# Side-chain edits in a minibinder against a BetI-type repressor protein

The target was the BetI-type transcriptional repressor C-terminal domain-containing protein from Aeromicrobium.

Target sequence: MTDTAWDRLLDLLDHFAANPELPLSPDVERTFAALCTQAIEDGSVDRELHVDDTARWLTGLVVAHRAVRDTHPDVPADADLGVLRVVVTRWLHPARPR

Starting minibinder sequence: SEAERIKRESQRFIELAIAHLRDFAEAGASREFLRRAIEFYRRELEKRYGGDEDAKRRLRDFEREVLGD

Predicted structure:
Amino acid sequence: MTDTAWDRLLDLLDHFAANPELPLSPDVERTFAALCTQAIEDGSVDRELHVDDTARWLTGLVVAHRAVRDTHPDVPADADLGVLRVVVTRWLHPARPR
Amino acid sequence: SEAERIKRESQRFIELAIAHLRDFAEAGASREFLRRAIEFYRRELEKRYGGDEDAKRRLRDFEREVLGD
Repeated sequence: MTDTAWDRLLDLLDHFAANPELPLSPDVERTFAALCTQAIEDGSVDRELHVDDTARWLTGLVVAHRAVRDTHPDVPADADLGVLRVVVTRWLHPARPR
Repeated sequence: SEAERIKRESQRFIELAIAHLRDFAEAGASREFLRRAIEFYRRELEKRYGGDEDAKRRLRDFEREVLGD
């Protein structure tokens, strides 16, 4: 069961990265934006991030991941997905409070 | 058993699929996008877990809830 907006955001990212037959569209980008907004509200995503910029770049990272897969098909798919998860997690993780 | 594992995996799959579809709907996704996404999940459900009629029913129920018409 998916418990938080962060869990749903990461699951959605994984889903579109792993399934290149799924079309990327403005609906997907808007969904990333909605989940980012919710995750900022619950404290799981860095509140200093601009939601629209973040959603646009998340969509772009899916595109980039698909391009990496196209040019490096011998690399195990789940290894590359793991790298994508690390990048997104480090980028979106909230800054330590001061 | 394998059958019990497949059933458990199928139920987790459909739960995640419905959660994503709900996120799409709440974000204002078009009816056409929702229809295409639901069709994708229906195909994957059949391909991966073709024997789980309960999961298929749950997807149809959600489709009716969201698209209604």

Every structure and binding effect described here was predicted by computation, and none was measured.

## Ala19→Gln

Ala19, in the binder's first helix, had no consistent contact with the target. With glutamine in its place, predicted binding was essentially unchanged, and the starting design remained the current lead. The longer side chain reached the target's Arg8, but that contact brought no evident benefit in this mutant.

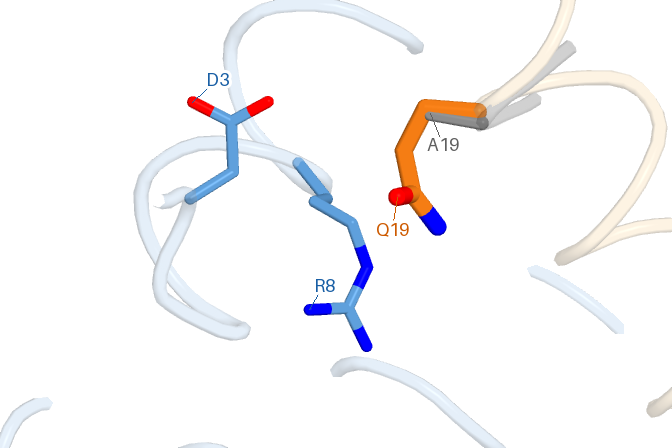
Ala19→Gln, with the old side chain in gray, the new one in orange, and the target's Asp3 and Arg8 in blue. Dashes in these pictures mark polar contacts in a single prediction; some don't hold up in repeat predictions, and the text doesn't count them.

## Ala29→His

Histidine replaced Ala29, a binder loop residue that rested against the target's Asp27. The mutant ranked lower than the current lead and was set aside. It could not be placed reliably on the target, so its contacts were unknown. The loop may have lain too close to the target to accommodate a ring.

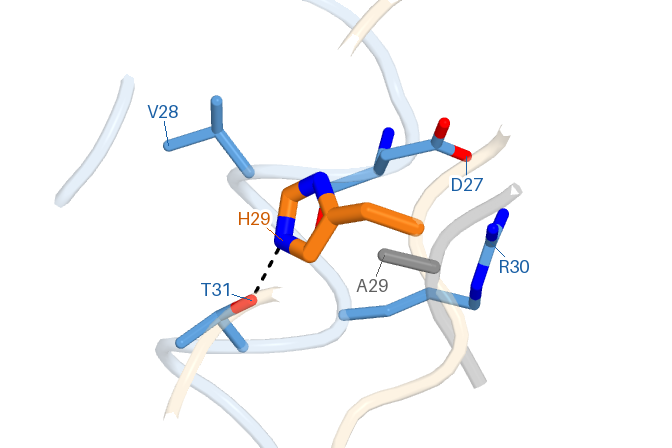
Ala29→His, shown with the target's Asp27, Val28, Arg30 and Thr31.

## Arg36→Met

In the binder's second helix, Arg36 lay against the target's Pro23 and was changed to methionine. Predicted binding improved, and this mutant became the current lead. Met36 touched the same proline. A proline ring offers a nonpolar surface and no charge to pair with, so methionine probably preserved the useful packing without the cost of partly burying a charged group.

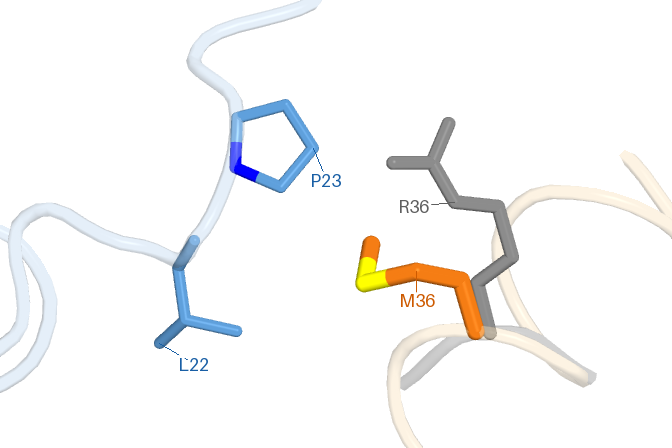
Arg36→Met beside Leu22 and Pro23 of the target.

## Ala27→Trp

Ala27, in the binder's first helix, sat against the target's Thr31. Its replacement by tryptophan scored far below the current lead. No dependable bound arrangement emerged for the mutant. The likely reason was steric, since a space that suits a methyl group can seldom take an indole without pushing the helices apart.

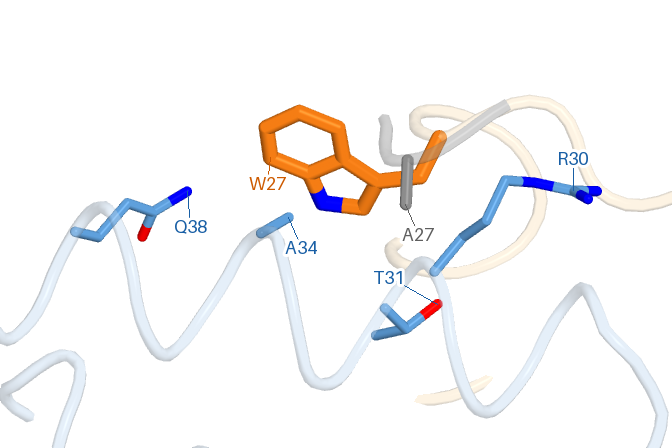
Ala27→Trp with target residues Arg30, Thr31, Ala34 and Gln38.

## Phe33→Asp

The binder's Phe33, which reached from the second helix to the target's Asp27 and Val28, was exchanged for aspartate. The edit was predicted to weaken binding greatly, and the mutant's position on the target was uncertain. Loss of the broad aromatic surface was a plausible cause, perhaps compounded by a new negative charge near Asp27.

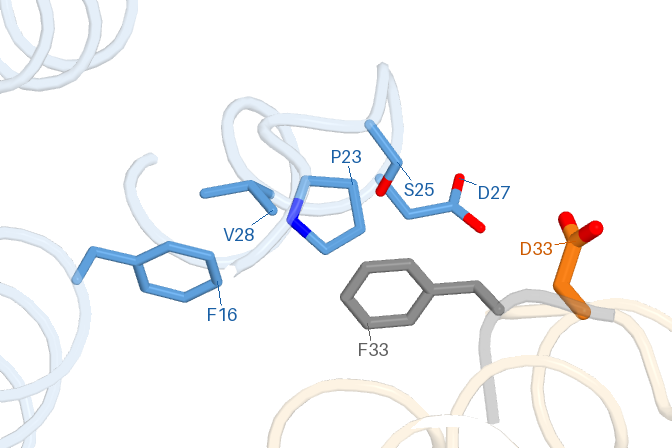
Phe33→Asp with the target's Phe16, Pro23, Ser25, Asp27 and Val28.

## Leu16→Lys

Leu16, in the binder's first helix, only grazed the target's Asp11. The mutant with lysine here ranked far higher and became the current lead, carrying Met36 with it.

Lys16 formed a salt bridge with Asp11, and the binder's His20 recovered a contact with the target's His15 that it had made in the starting design. Charge complementarity probably explained much of the gain: leucine had little to offer a carboxylate, whereas lysine had both the reach and the opposite charge.

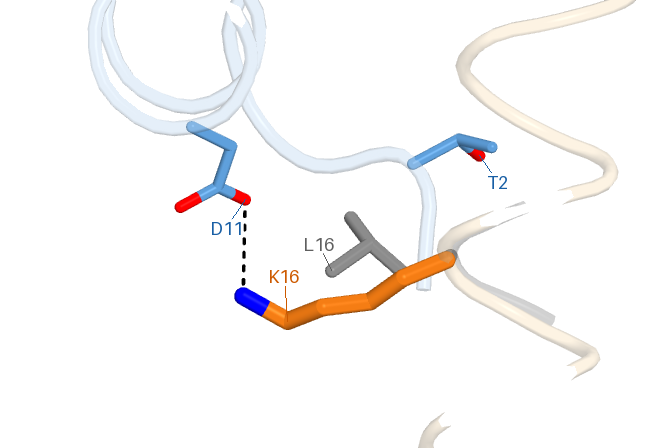
Leu16→Lys near Thr2 and Asp11 of the target.

## Arg35→Glu

This edit reversed the charge of Arg35, a residue of the binder's second helix with no lasting target contact. The mutant ranked about level with the current lead and was not kept. Glu35 found no partner either, which suggested that charge mattered little so far from the target.

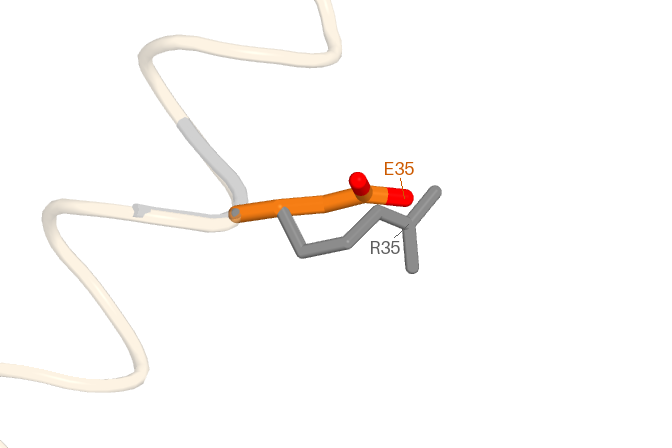
Arg35→Glu, with no target residue near enough to be drawn.

## Ala19→Leu

Leucine was substituted for Ala19 in the binder's first helix, where the alanine still lacked a regular partner. Predicted binding was reduced, and alanine stayed. Leu19 touched Thr2, near the start of the target chain, but this added contact did not explain the decline.

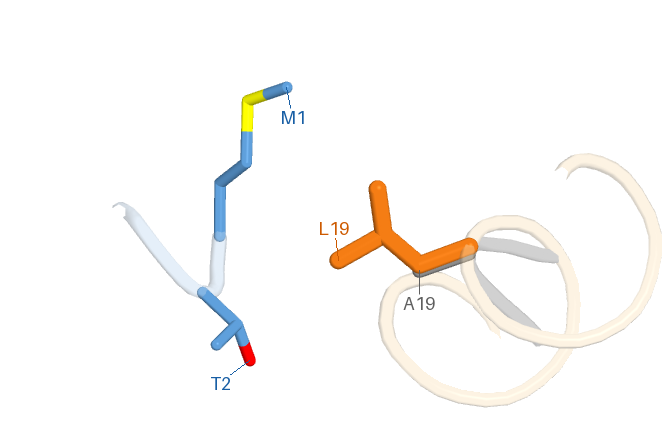
Ala19→Leu with the target's Met1 and Thr2.

## Phe40→Gln

Phe40, in the binder's second helix, lay across the target's loop residues Asn19, Glu21 and Leu22. Changing it to glutamine gave a mutant that ranked worse than the current lead.

Gln40 kept only the contact with Leu22. The binder's Glu44 also no longer sat near the like-charged Glu21 of the target, but any relief from that repulsion was apparently outweighed by losing the ring's wider coverage of the loop.

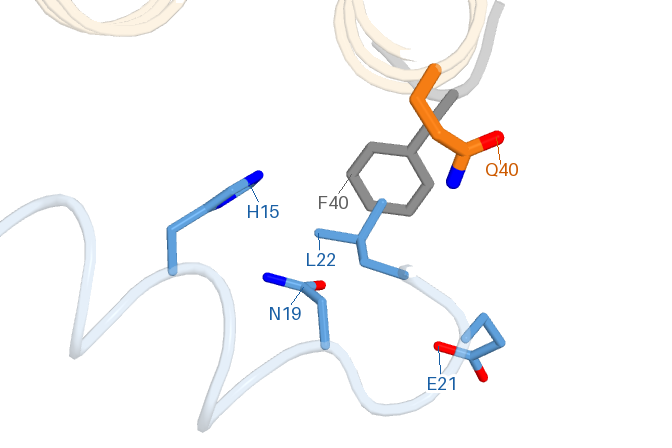
Phe40→Gln with target residues His15, Asn19, Glu21 and Leu22.

## Phe33→Asn

Asparagine took the place of the binder's Phe33, the second-helix ring that met the target's Asp27 and Val28. This mutant scored far below the current lead, and its bound geometry could not be established. Because neutral asparagine suffered a large loss just as aspartate had, repulsion alone was an unlikely explanation. Both results pointed to the missing size and nonpolar surface of phenylalanine.

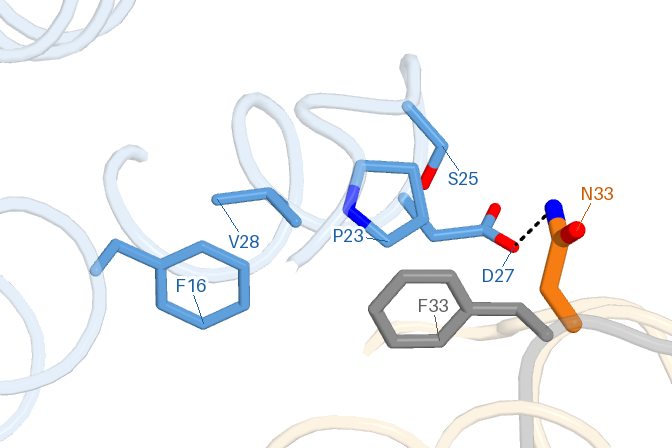
Phe33→Asn with Phe16, Pro23, Ser25, Asp27 and Val28 of the target.

## Ala19→Gln alongside Lys16 and Met36

Glutamine again replaced the binder's Ala19, which made no stable contact from the first helix, this time in a design carrying Leu16→Lys/Arg36→Met. The mutant ranked higher and became the current lead.

Gln19 lay against the target's Arg8, as it had before, so that contact alone did not account for the different outcome. Lys16, about a helical turn away, may have steadied this stretch enough for the contact to count, although no mutant separated its influence from that of Met36.

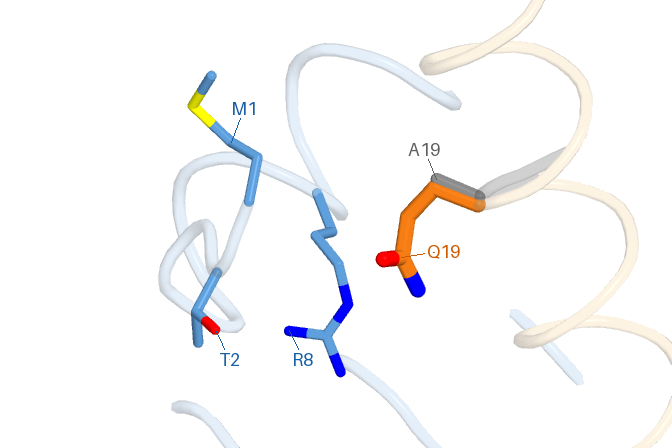
Ala19→Gln with the target's Met1, Thr2 and Arg8.

## His20→Ser

His20, in the binder's first helix, nestled among the target's Asp11, Leu12 and His15. Shortening it to serine sharply reduced predicted binding, and histidine was retained. Ser20 made no persistent contact, while the binder's Phe33 picked up one with the target's Ser25. Serine was probably too short to span the gap between the helices, and the contact gained elsewhere did not compensate.

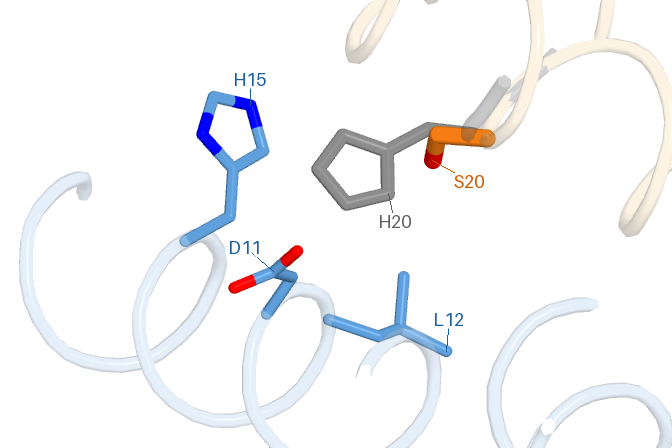
His20→Ser with target residues Asp11, Leu12 and His15.

## Tyr41→Glu

Tyr41, in the binder's second helix, both leaned on the target's His15 and formed a hydrogen bond with it. The edit to glutamate was predicted to strengthen binding, and the mutant took over as the current lead.

Glu41 kept a hydrogen bond to His15 without the ring packing. The polar interaction therefore seemed to be what mattered here, and a carboxylate may have been a better partner for the imidazole than a phenolic hydroxyl.

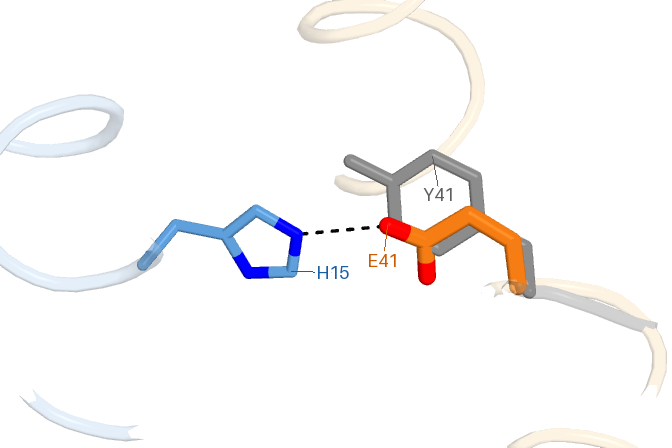
Tyr41→Glu beside the target's His15.

## Asp61→Glu

Asp61, in the binder's third helix, did not engage the target and was lengthened to glutamate. Predicted binding was effectively unchanged, so the current lead stood. Glu61 also stayed clear of the target, and an extra methylene with the same charge presumably altered little.

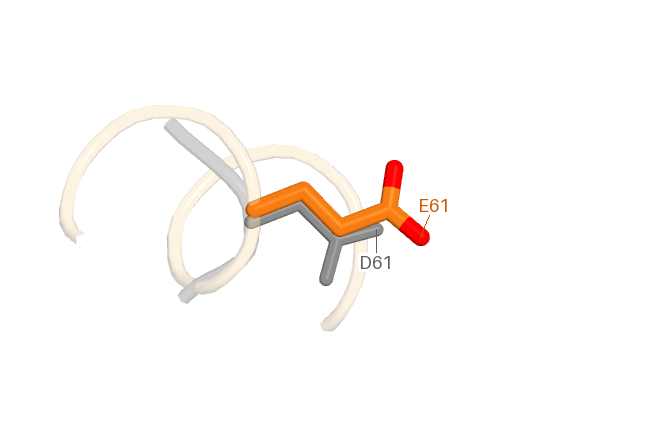
Asp61→Glu, with no target residue within drawing distance.

## Phe24→Gln

From the binder's first helix, Phe24 pressed against the target's Leu12, Phe16 and Thr31. The glutamine mutant ranked far worse than the current lead, and the prediction gave it no trustworthy placement. A flexible, polar amide was probably a poor substitute for a ring on this largely hydrophobic patch.

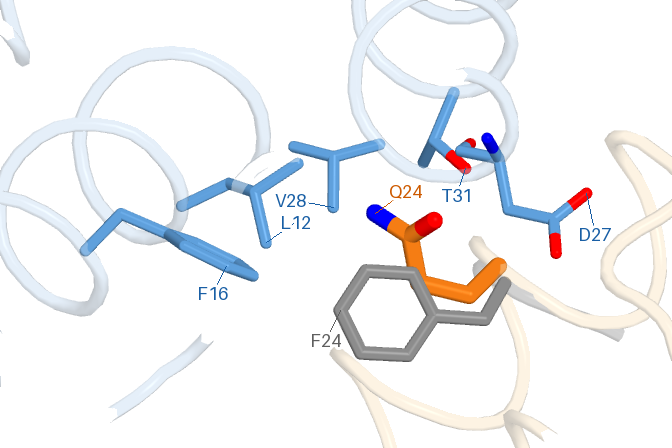
Phe24→Gln, laid onto the earlier design's pose, with the target's Leu12, Phe16, Asp27, Val28 and Thr31.

## Phe24→Asn

The same binder ring, in contact with the target's Leu12, Phe16 and Thr31, was next replaced by asparagine. Predicted binding fell steeply, and Phe24 was kept. This mutant's contacts were also unresolved. The similar results for amides of different lengths supported the inference that the site called for nonpolar bulk.

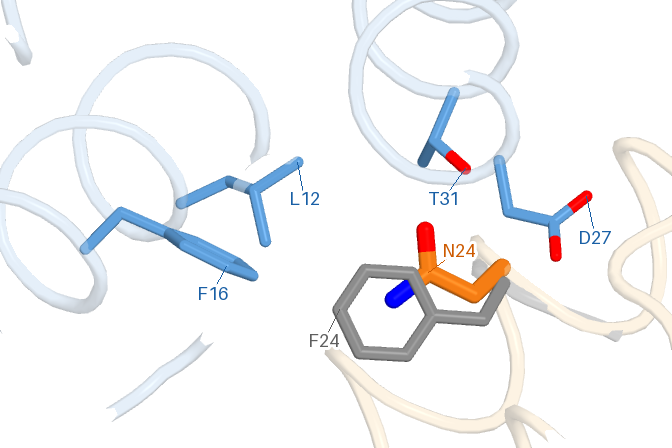
Phe24→Asn, superimposed on the earlier design's pose, with the target's Leu12, Phe16, Asp27 and Thr31.

## Gly28→Asp

Aspartate replaced Gly28, which lay in the loop between the binder's first two helices and only brushed the target's Asp27 and Arg30. The mutant scored below the current lead and was dropped.

Asp28 made the same marginal contacts, which left the result unexplained. Glycine may have allowed a backbone turn that aspartate adopted less easily, or the new charge may have been unfavorable near the target's Asp27.

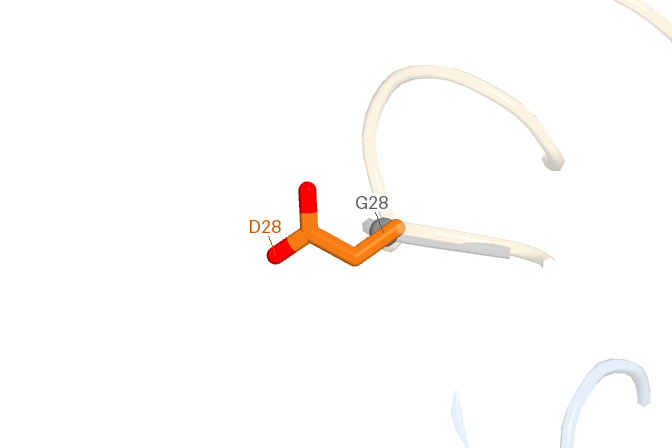
Gly28→Asp, with no target residue close enough to appear.

## Leu16→Lys/Ala19→Gln/Arg36→Met/Tyr41→Glu

The best design of the series carried these four edits. It ranked far higher than the starting design, and its interface was predicted with confidence.

Final minibinder sequence: SEAERIKRESQRFIEKAIQHLRDFAEAGASREFLRMAIEFERRELEKRYGGDEDAKRRLRDFEREVLGD

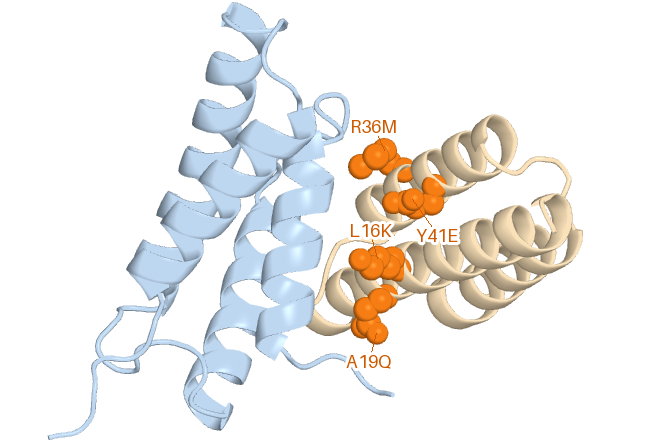
The whole final complex, with the target in pale blue, the binder in pale orange, and the side chains that differ from the start as orange spheres.

## What the predictions favored

Along the binder's first helix, the predictions favored ring side chains flanked by complementary charges. Phe24 covered the target's Leu12, Phe16 and Thr31, and His20 met its Asp11, Leu12 and His15. Beside them, a positive side chain at binder position 16 paired with the target's Asp11. The target's Arg8 made a salt bridge with the binder's Asp23, which was never varied, and touched Gln19, which helped only once Lys16 and Met36 were present.

Along the second helix, the preference was for nonpolar surface: Phe33 against the target's Ser25, Asp27 and Val28, Met36 against its Pro23, and Phe40 across its Asn19, Glu21 and Leu22. At binder position 41, glutamate was preferred to tyrosine as the hydrogen-bond partner of the target's His15.

The predictions disfavored smaller polar replacements for the binder's rings at positions 20, 24, 33 and 40, as well as leucine at position 19. They also disfavored the larger side chains tried at Ala27, Gly28 and Ala29, where small residues appeared to suit the turn between the helices. Edits away from the interface, at binder positions 35 and 61, made little difference.